Target, a GIY-YIG nuclease family protein from Alphaproteobacteria: MSGRDALRRAYKERKVESGVYAIRCETTGEVWVGATPDLSTRQNGIWFSLRVGSHREPSLQAAWNAHGADAFAFEAIEGVDLEGLDAFGRASRLKDRRGYWIGALGARGLN

Starting design, a 77-residue helical minibinder: SDIDPDDLYEEAVRVFGDPEEVFELLERYFRRRFRELREAGDFRELRRLKRRMRAMVRRHFLPPSPEHAEELLAIAA

Structure prediction before any mutation:
Amino acid sequence: MSGRDALRRAYKERKVESGVYAIRCETTGEVWVGATPDLSTRQNGIWFSLRVGSHREPSLQAAWNAHGADAFAFEAIEGVDLEGLDAFGRASRLKDRRGYWIGALGARGLN
Amino acid sequence: SDIDPDDLYEEAVRVFGDPEEVFELLERYFRRRFRELREAGDFRELRRLKRRMRAMVRRHFLPPSPEHAEELLAIAA
């Protein structure tokens, strides 16, 4: 088995952790909160989008452009159990927990 | 200067894995860059980027995702 085949297999067999995360601009203290079915890959996707200037949340993109990548931190803040839920239930549960943390932290929401 | 659309596509696939997330990233990128180049009057680069984007769409979205291909090509129209 080649190194690429082993990596592909490991990716497919990895355990998926779902939950709510926060992104903080350390320079301003501003916080954004989102939720995802896959915490393990979310930061890489967001960071890539921000690097190429194409993140969907304009306030986060603007802060990134103004303060630079080194000012930002990503933190998982709640693991969310989605076992047994269909697609609608998984989305609804994630949205509910995201809403809780948006309120608790006074954060902006990420979709 | 702009990243080559084929390189952008390949990196997006590697990072996201999810075809819908790849499509949405590309849509936002090209809408923004075309607008910026148009407003800056850089019509040579605008035409070049549209041509390269169309080639990328033909290579990677036809035939696997004609709906996404149609939407991306409309941005360049």

The site was a target helix carrying Arg42, Gly45, Phe48, Ser49 and Val52, plus the following loop from Gly53 to Arg56. On binder helix 1, Glu11, Ala12, Val15 and Phe16 gathered around the target's Phe48, while Leu8 met the target's Val52. Binder helix 2 contributed Glu21, Leu25 and Tyr29 against the target helix, and Arg28 and Arg32 against the loop. All structures and binding outcomes here were computed, not measured.

Step 1 changed the binder's Leu25 to Asn, and predicted binding was reduced. The leucine had rested against the target's Phe48 and Ser49, whereas the asparagine variant could not be placed reliably on the target. A polar amide was probably a poor replacement for hydrocarbon beside an aromatic ring, since burying it costs hydrogen bonds to water. The starting design remained the current lead.

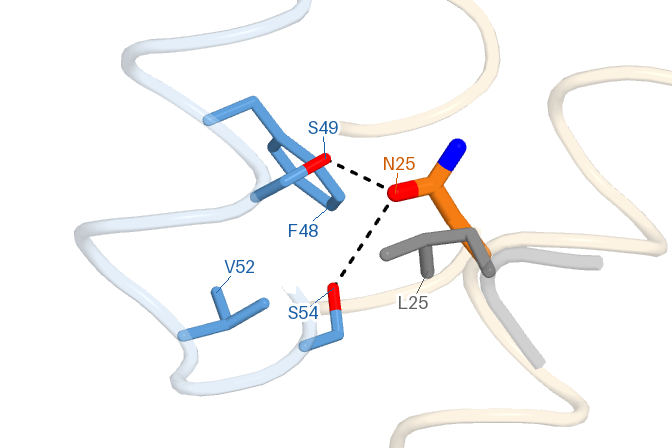
Leu25 to Asn, with the old side chain in gray, the new one in orange, and the target's Phe48, Ser49, Val52 and Ser54 in blue. Here and below, any dashes link polar atoms that lie close in one sampled model; only those that persist from model to model count as bonds in the text.

Step 2 combined Ala12 to Tyr, Val15 to Trp and Tyr29 to Met, with a strongly negative predicted effect. Ala12 and Val15 had lined the space for the target's Phe48, and Tyr29 had covered the target's Val52. No trustworthy complex emerged afterward. Two large rings may have filled the room that Phe48 needed, though their effect could not be separated from the loss of the tyrosine.

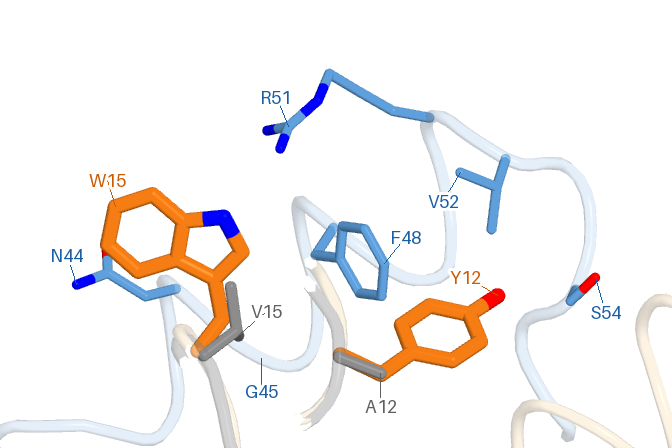
Val15 to Trp and Ala12 to Tyr, overlaid on the earlier design's pose, with target residues including Gly45, Phe48 and Val52.

In step 3, Glu11 to Arg, Phe16 to His and Arg32 to Glu together sharply reduced predicted binding. Glu11 had touched the target's Phe48, and Phe16 had lain across both that ring and the target's Gly45. Arg32 had hydrogen-bonded to the target backbone at Val52 and Gly53. The variant's position was uncertain, but there were plausible costs: histidine is more polar than phenylalanine, and glutamate cannot donate hydrogen bonds to backbone carbonyls as arginine can.

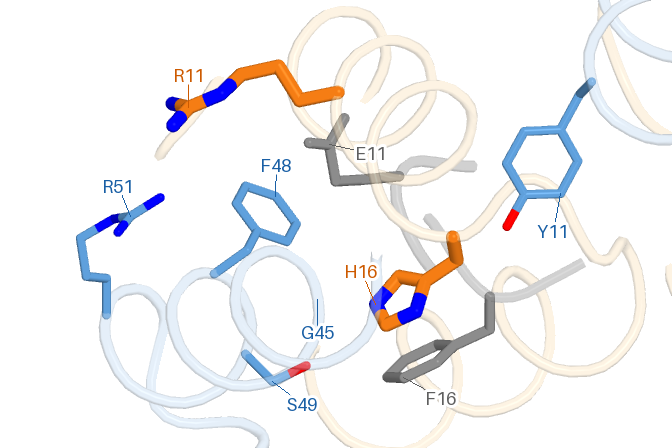
Phe16 to His and Glu11 to Arg, shown with the target's Tyr11, Gly45, Phe48, Ser49 and Arg51.

Step 4 introduced Pro5 to Leu, Leu25 to Val and Ala55 to Arg. The predicted effect was negative. Binder positions 5 and 55, in helices 1 and 3, had made no consistent contact, so suspicion fell on position 25, where a shorter, beta-branched valine might not reach the target's Phe48 and Ser49. With three substitutions and no dependable bound structure, that remained an inference.

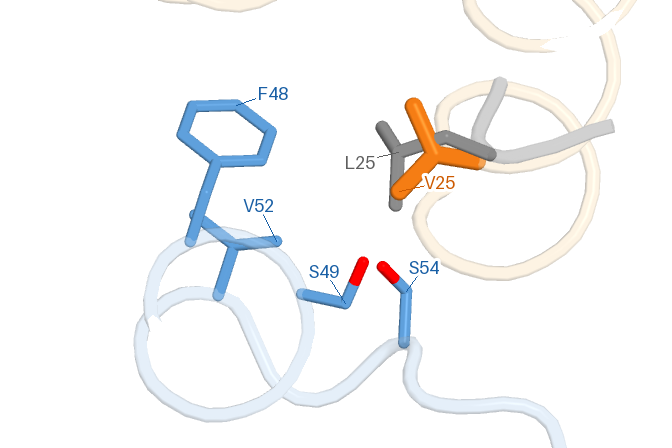
Leu25 to Val beside the target's Phe48, Ser49, Val52 and Ser54.

Step 5 changed Glu67 to Gly, and predicted binding was greatly improved. This position lay in binder helix 4, and neither residue made steady contact with the target, so the contacts did not explain the gain. Glycine removes a charge and gives the backbone more freedom, but nothing showed that either mattered here. The Gly67 variant became the current lead.

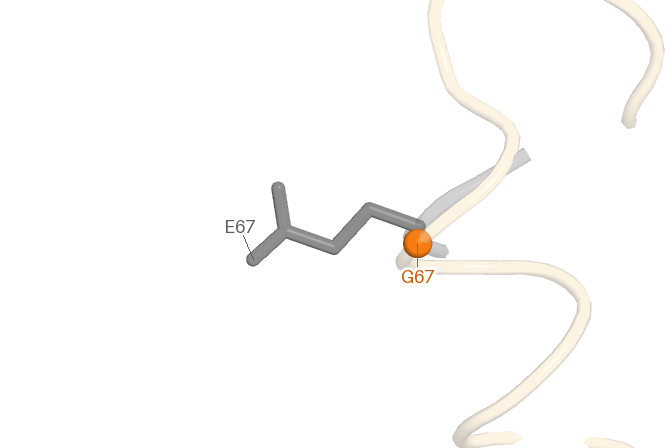
Glu67 to Gly, with no target residue near enough to draw.

Step 6, Glu10 to Asp, left predicted binding essentially unchanged. The substitution shortened a helix 1 side chain while keeping its charge, and neither version engaged the target. Elsewhere, the salt bridge between the binder's Glu21 and the target's Arg42 disappeared, which suggested that this pair contributed little. The current lead was kept.

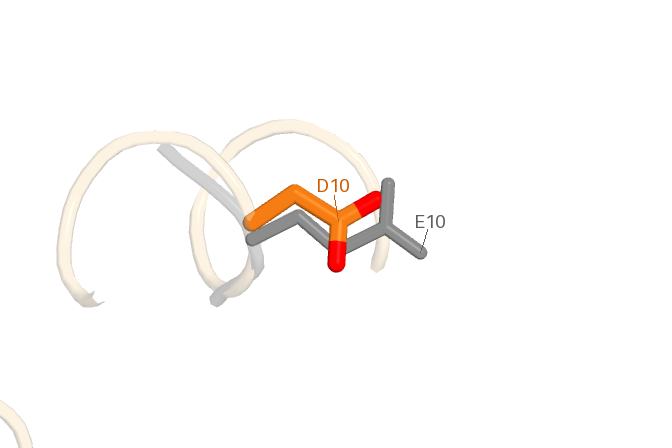
Glu10 to Asp on the binder, with no target residue in range.

Step 7 made three substitutions, Leu8 to Gly, Glu21 to Asn and Tyr29 to Ile, and predicted binding fell steeply. Leu8 and Tyr29 had both leaned on the target's Val52, and Glu21 had paired with the target's Arg42. The variant had no well-defined place on the target. Stripping cover from Val52 was a likely cost, and glycine may also have loosened helix 1.

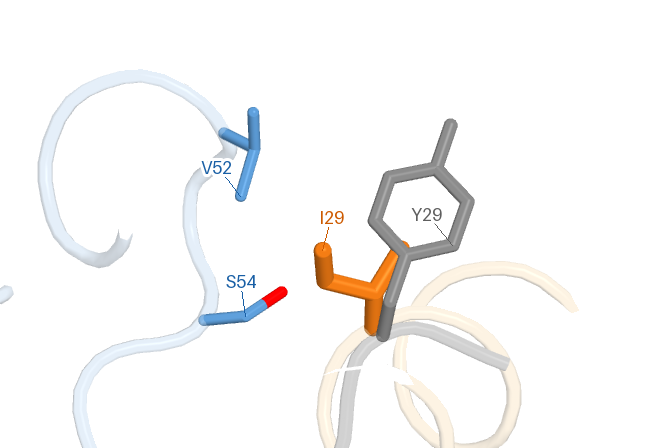
Tyr29 to Ile, superimposed on the earlier design's pose near the target's Val52 and Ser54.

For step 8, Arg28 to Lys, the predicted effect was strongly negative. The arginine had hydrogen-bonded to the backbone of the target's Ser54 and lain against the target's Arg56 despite their like charges. Lysine still touched the target's Ser54, His55 and Arg56 but lost the hydrogen bond, and a new backbone hydrogen bond between binder Tyr29 and target Ser54 did not compensate. Positive charge alone was apparently insufficient. Arginine's flat guanidinium group offers several hydrogen-bond donors and can stack on another arginine, which lysine's amine cannot mimic.

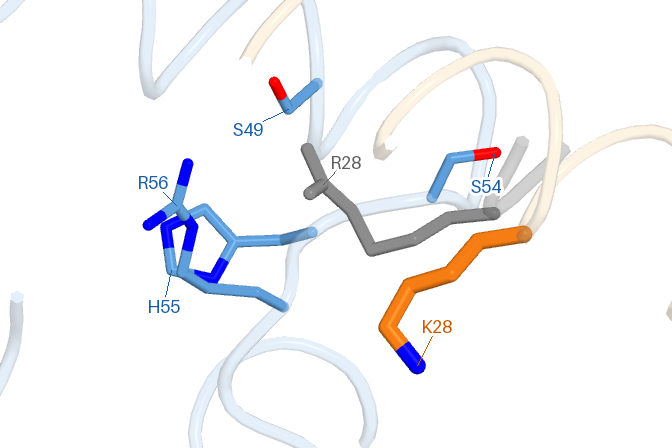
Arg28 to Lys alongside the target's Ser49, Ser54, His55 and Arg56.

Step 9 brought Leu8 to Glu, Ala12 to Trp and Arg32 to Asn, and predicted binding was greatly reduced. The original residues had met the target at Val52, Phe48 and the Val52–Gly53 backbone, respectively. The new arrangement was too uncertain to read. A charge at a nonpolar contact, a bulky ring in a small space, or a hydrogen-bond donor with too little reach could each have contributed.

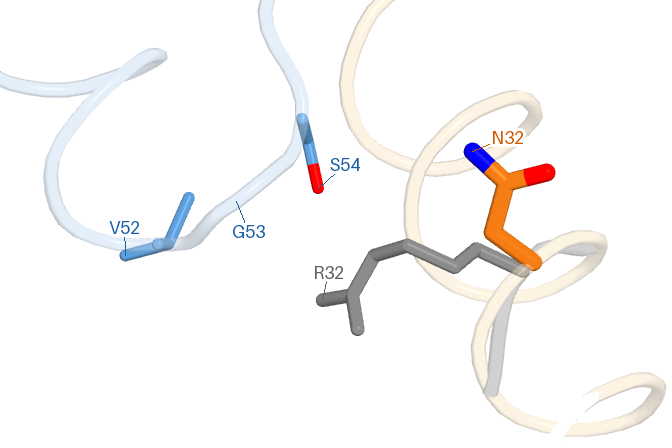
Arg32 to Asn, laid over the earlier design's pose, with the target's Val52, Gly53 and Ser54.

Step 10 changed Arg28 to Ala, with a large negative predicted effect. Alanine only grazed the target's Ser54, losing both the hydrogen bond there and the contact with the target's Arg56. Binder Tyr29 again gained a backbone hydrogen bond to Ser54. Any relief from separating two positive charges seemed to be outweighed by the lost interactions.

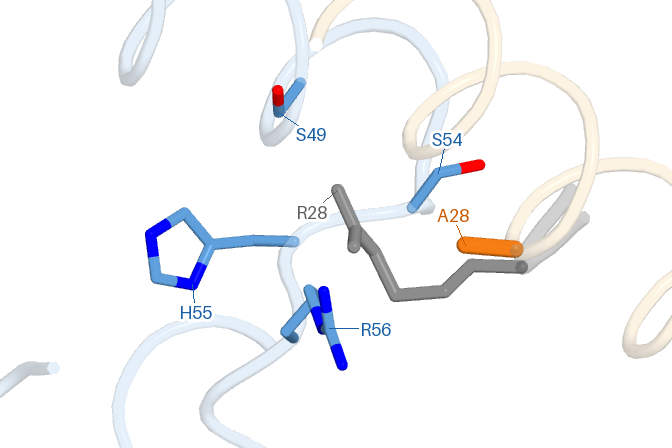
Arg28 to Ala, with the target's Ser49, Ser54, His55 and Arg56.

Step 11 joined Ala12 to Arg, Leu25 to Met and Arg32 to Lys. Predicted binding dropped heavily. Ala12 and Leu25 had both bordered the target's Phe48, Arg32 had held the backbone at the start of the target loop, and the variant settled into no convincing complex. A long, charged residue at position 12 looked the most disruptive, although the two milder substitutions could not be cleared.

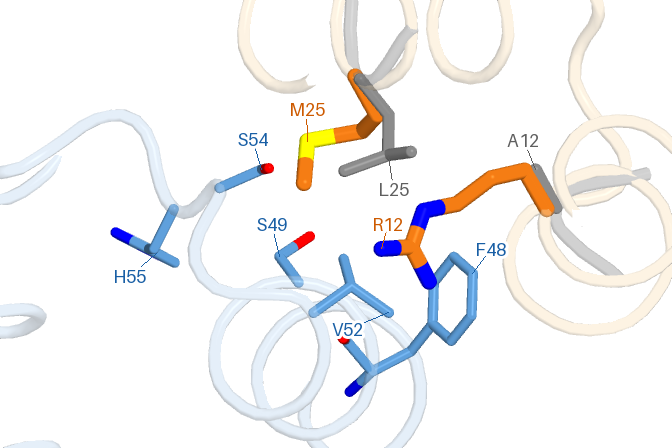
Leu25 to Met and Ala12 to Arg, overlaid on the earlier design's pose, with the target's Phe48, Ser49, Val52, Ser54 and His55.

Tyr29 to Leu, in step 12, greatly reduced predicted binding. The tyrosine had sat against the target's Val52, and with leucine the binder's placement became unreliable. Leucine is ordinarily a reasonable partner for valine, so hydrophobicity alone did not seem to be enough. The reach and broad face of the aromatic ring probably mattered.

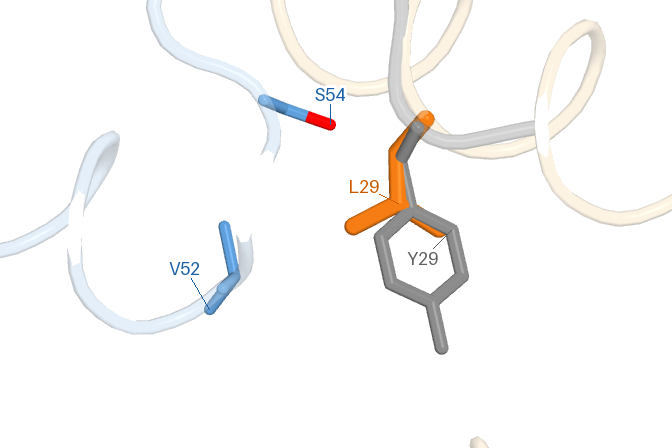
Tyr29 to Leu next to the target's Val52 and Ser54.

Step 13 combined Phe16 to Asp, Leu25 to Met and Arg32 to Phe, and the predicted effect was strongly negative. Phe16 and Leu25 had flanked the target's Phe48, while Arg32 had bonded to the target backbone. No new contacts could be assigned with confidence. Aspartate put a charge on a nonpolar patch and phenylalanine removed the side-chain donors at position 32, so either or both could have driven the loss.

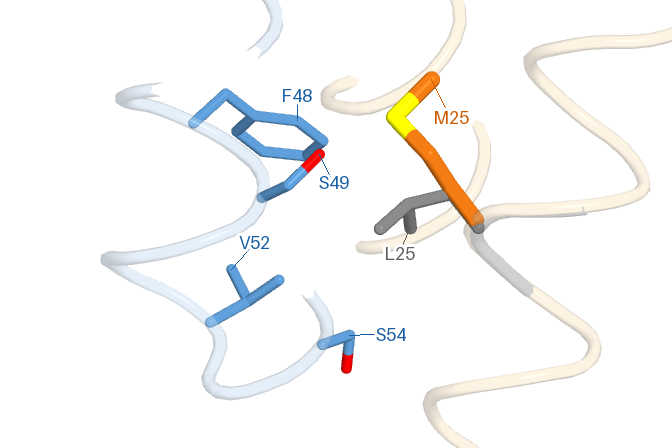
Leu25 to Met, superimposed on the earlier design's pose beside the target's Phe48, Ser49, Val52 and Ser54.

With Arg28 to Gln in step 14, predicted binding was much reduced. Glutamine stayed in contact with the target's Ser54 and Arg56, and the backbone hydrogen bond between binder Tyr29 and Ser54 appeared once more. Yet glutamine did not reproduce arginine's own bond to the Ser54 backbone. A charged, a small and a neutral polar replacement had now all lost that bond, pointing to a need for arginine's particular length and geometry.

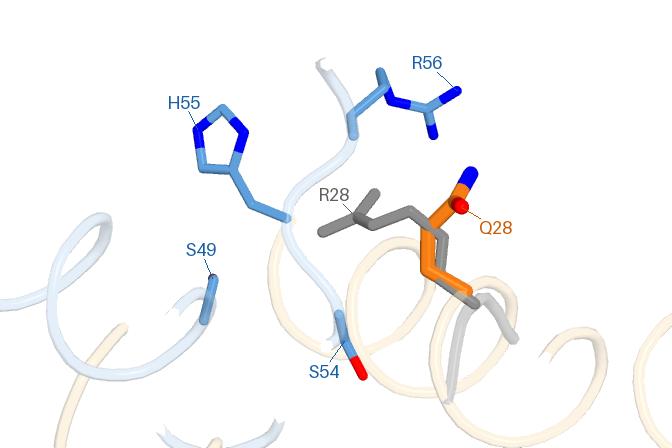
Arg28 to Gln near the target's Ser49, Ser54, His55 and Arg56.

Step 15 changed Phe16 to Gln, and the predicted effect was large and negative. The ring's packing against the target's Gly45 and Phe48 gave way to a hydrogen bond to the Gly45 backbone. Binder Leu8, Val15 and Tyr29 picked up contacts with target Phe48, Gly45 and Ser54, respectively, while binder Glu21 lost its salt bridge. A glycine leaves a flat, open spot on a helix, and covering it with a ring was probably worth more than the added hydrogen bond.

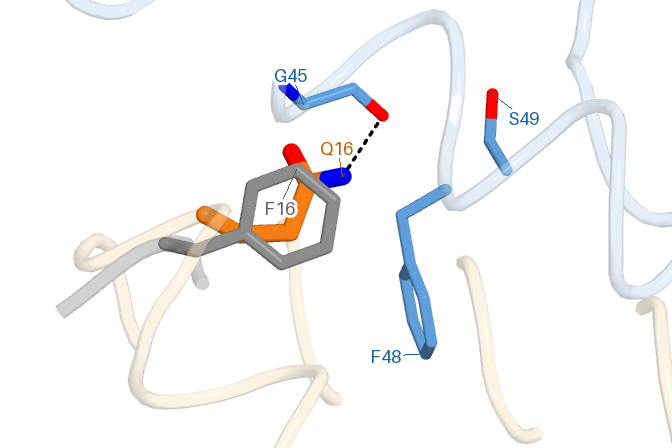
Phe16 to Gln, with the target's Gly45, Phe48 and Ser49.

In step 16, Leu25 to Phe, Glu27 to Lys and Arg44 to Glu reduced predicted binding. Phenylalanine kept the contacts with the target's Phe48 and Ser49 and extended to its Val52 and Ser54. Binder Val15 also reached target Gly45, and binder Tyr29 and Arg32 both engaged target Ser54. Touching more of the target therefore did not make a better design. The larger ring may have strained the fit, though the charge reversals at binder positions 27 and 44, both out of contact, could also have played a part.

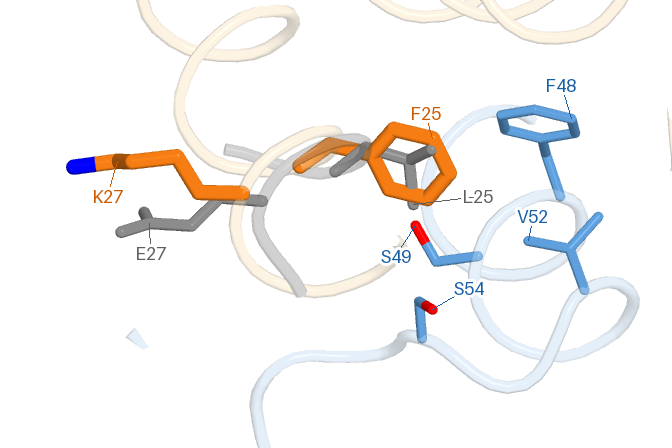
Leu25 to Phe and Glu27 to Lys, shown with the target's Phe48, Ser49, Val52 and Ser54.

Step 17, Leu25 to His, cut predicted binding sharply. Leucine's fit against the target's Phe48 and Ser49 was replaced by a complex too uncertain to interpret. As with asparagine, the likely problem was a polar group of a different shape in a largely nonpolar spot.

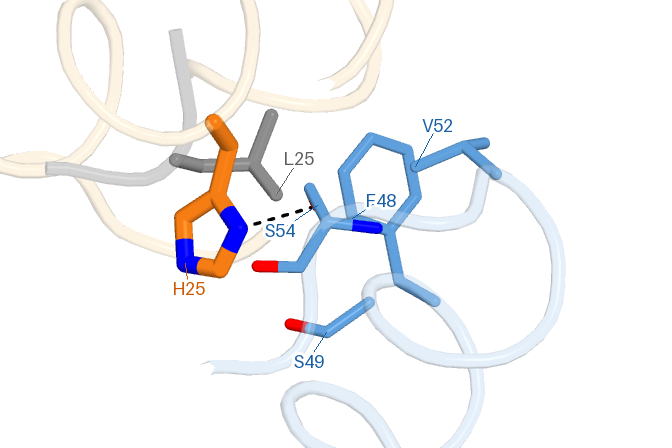
Leu25 to His beside the target's Phe48, Ser49, Val52 and Ser54.

Step 18 combined Glu10 to Asp, Arg52 to Lys and Pro64 to Arg, and the predicted effect was positive. None of these binder positions, one in helix 1 and two in helix 3, touched the target consistently before or after, so the contacts offered no explanation. Asp10 had been neutral alone, which hinted at the other two or at the combination. Replacing a proline can steady a helix, but that was not tested separately. This variant became the current lead.

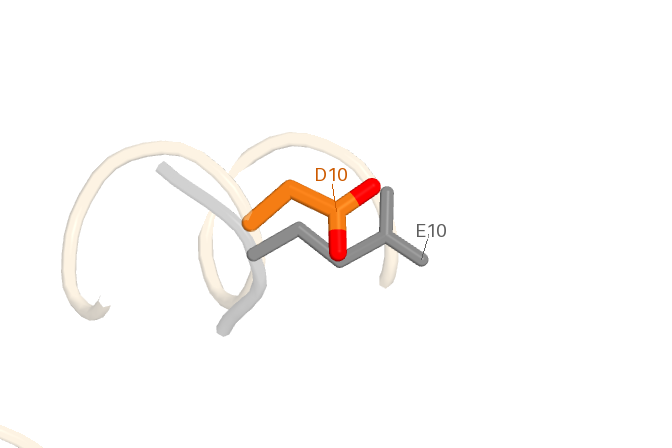
Glu10 to Asp, with no target residue close enough to appear.

Step 19 introduced Arg44 to Glu, Val57 to Thr and Gly67 to Glu, and predicted binding stayed about the same. These positions in binder helices 3 and 4 lacked steady target contacts in either form. Notably, Glu67 returned without an evident penalty, so the earlier benefit of glycine may have depended on the surrounding sequence, or its loss may have been offset here. The current lead was retained.

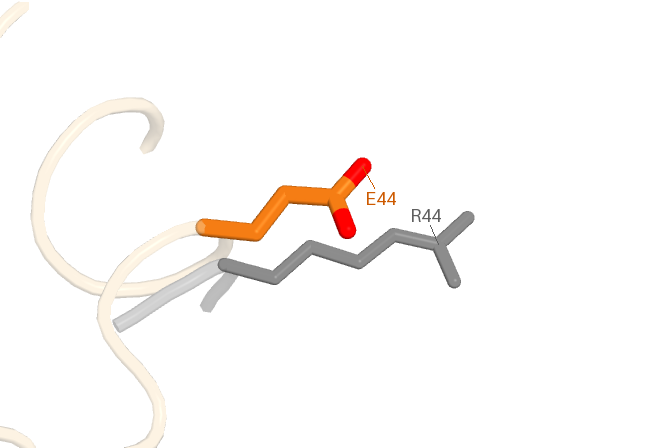
Arg44 to Glu on the binder, with no target residue nearby to show.

The best design overall came from step 18 and carried Glu10 to Asp, Arg52 to Lys, Pro64 to Arg and Glu67 to Gly: SDIDPDDLYDEAVRVFGDPEEVFELLERYFRRRFRELREAGDFRELRRLKRKMRAMVRRHFLPRSPGHAEELLAIAA

Its predicted binding was greatly improved over the start, and its interface was modelled with confidence, although all four substitutions lay outside that interface. The original contacts largely persisted, except that binder Leu8 now met the target's Phe48 instead of Val52, and binder Glu21 no longer formed its salt bridge.

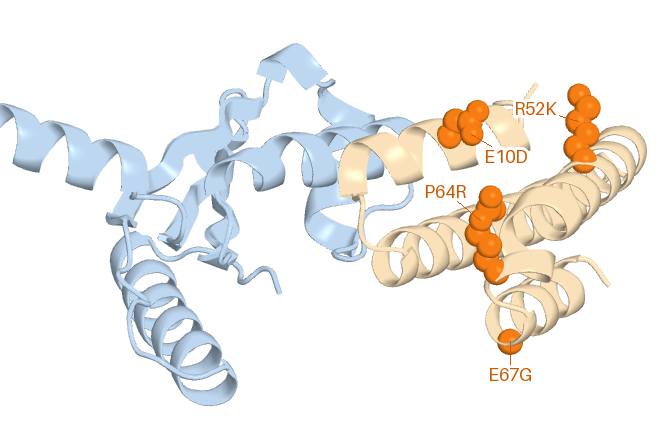
The final complex, with the target in pale blue, the binder in pale orange, and side chains that differ from the start as orange spheres.

Taken together, the predictions favored a binder that enclosed the target's Phe48 and hydrogen-bonded to the backbone of the adjoining loop. The clearest preferences, each backed by single substitutions, were phenylalanine at binder position 16 over target Gly45 and Phe48, leucine at 25 against target Phe48 and Ser49, tyrosine at 29 on target Val52, and arginine at 28 reaching target Ser54 and Arg56. Combined substitutions gave weaker support for keeping the binder's nonpolar Leu8, compact Ala12 and Val15, and Arg32 as a long hydrogen-bond donor. The salt bridge to the target's Arg42 appeared dispensable.

The predictions disfavored polar residues at binder positions 16 and 25, aliphatic replacements for Tyr29, every tested substitute for Arg28, and combinations that put bulk at position 12. The designs they favored kept the contact residues intact and varied positions away from the site.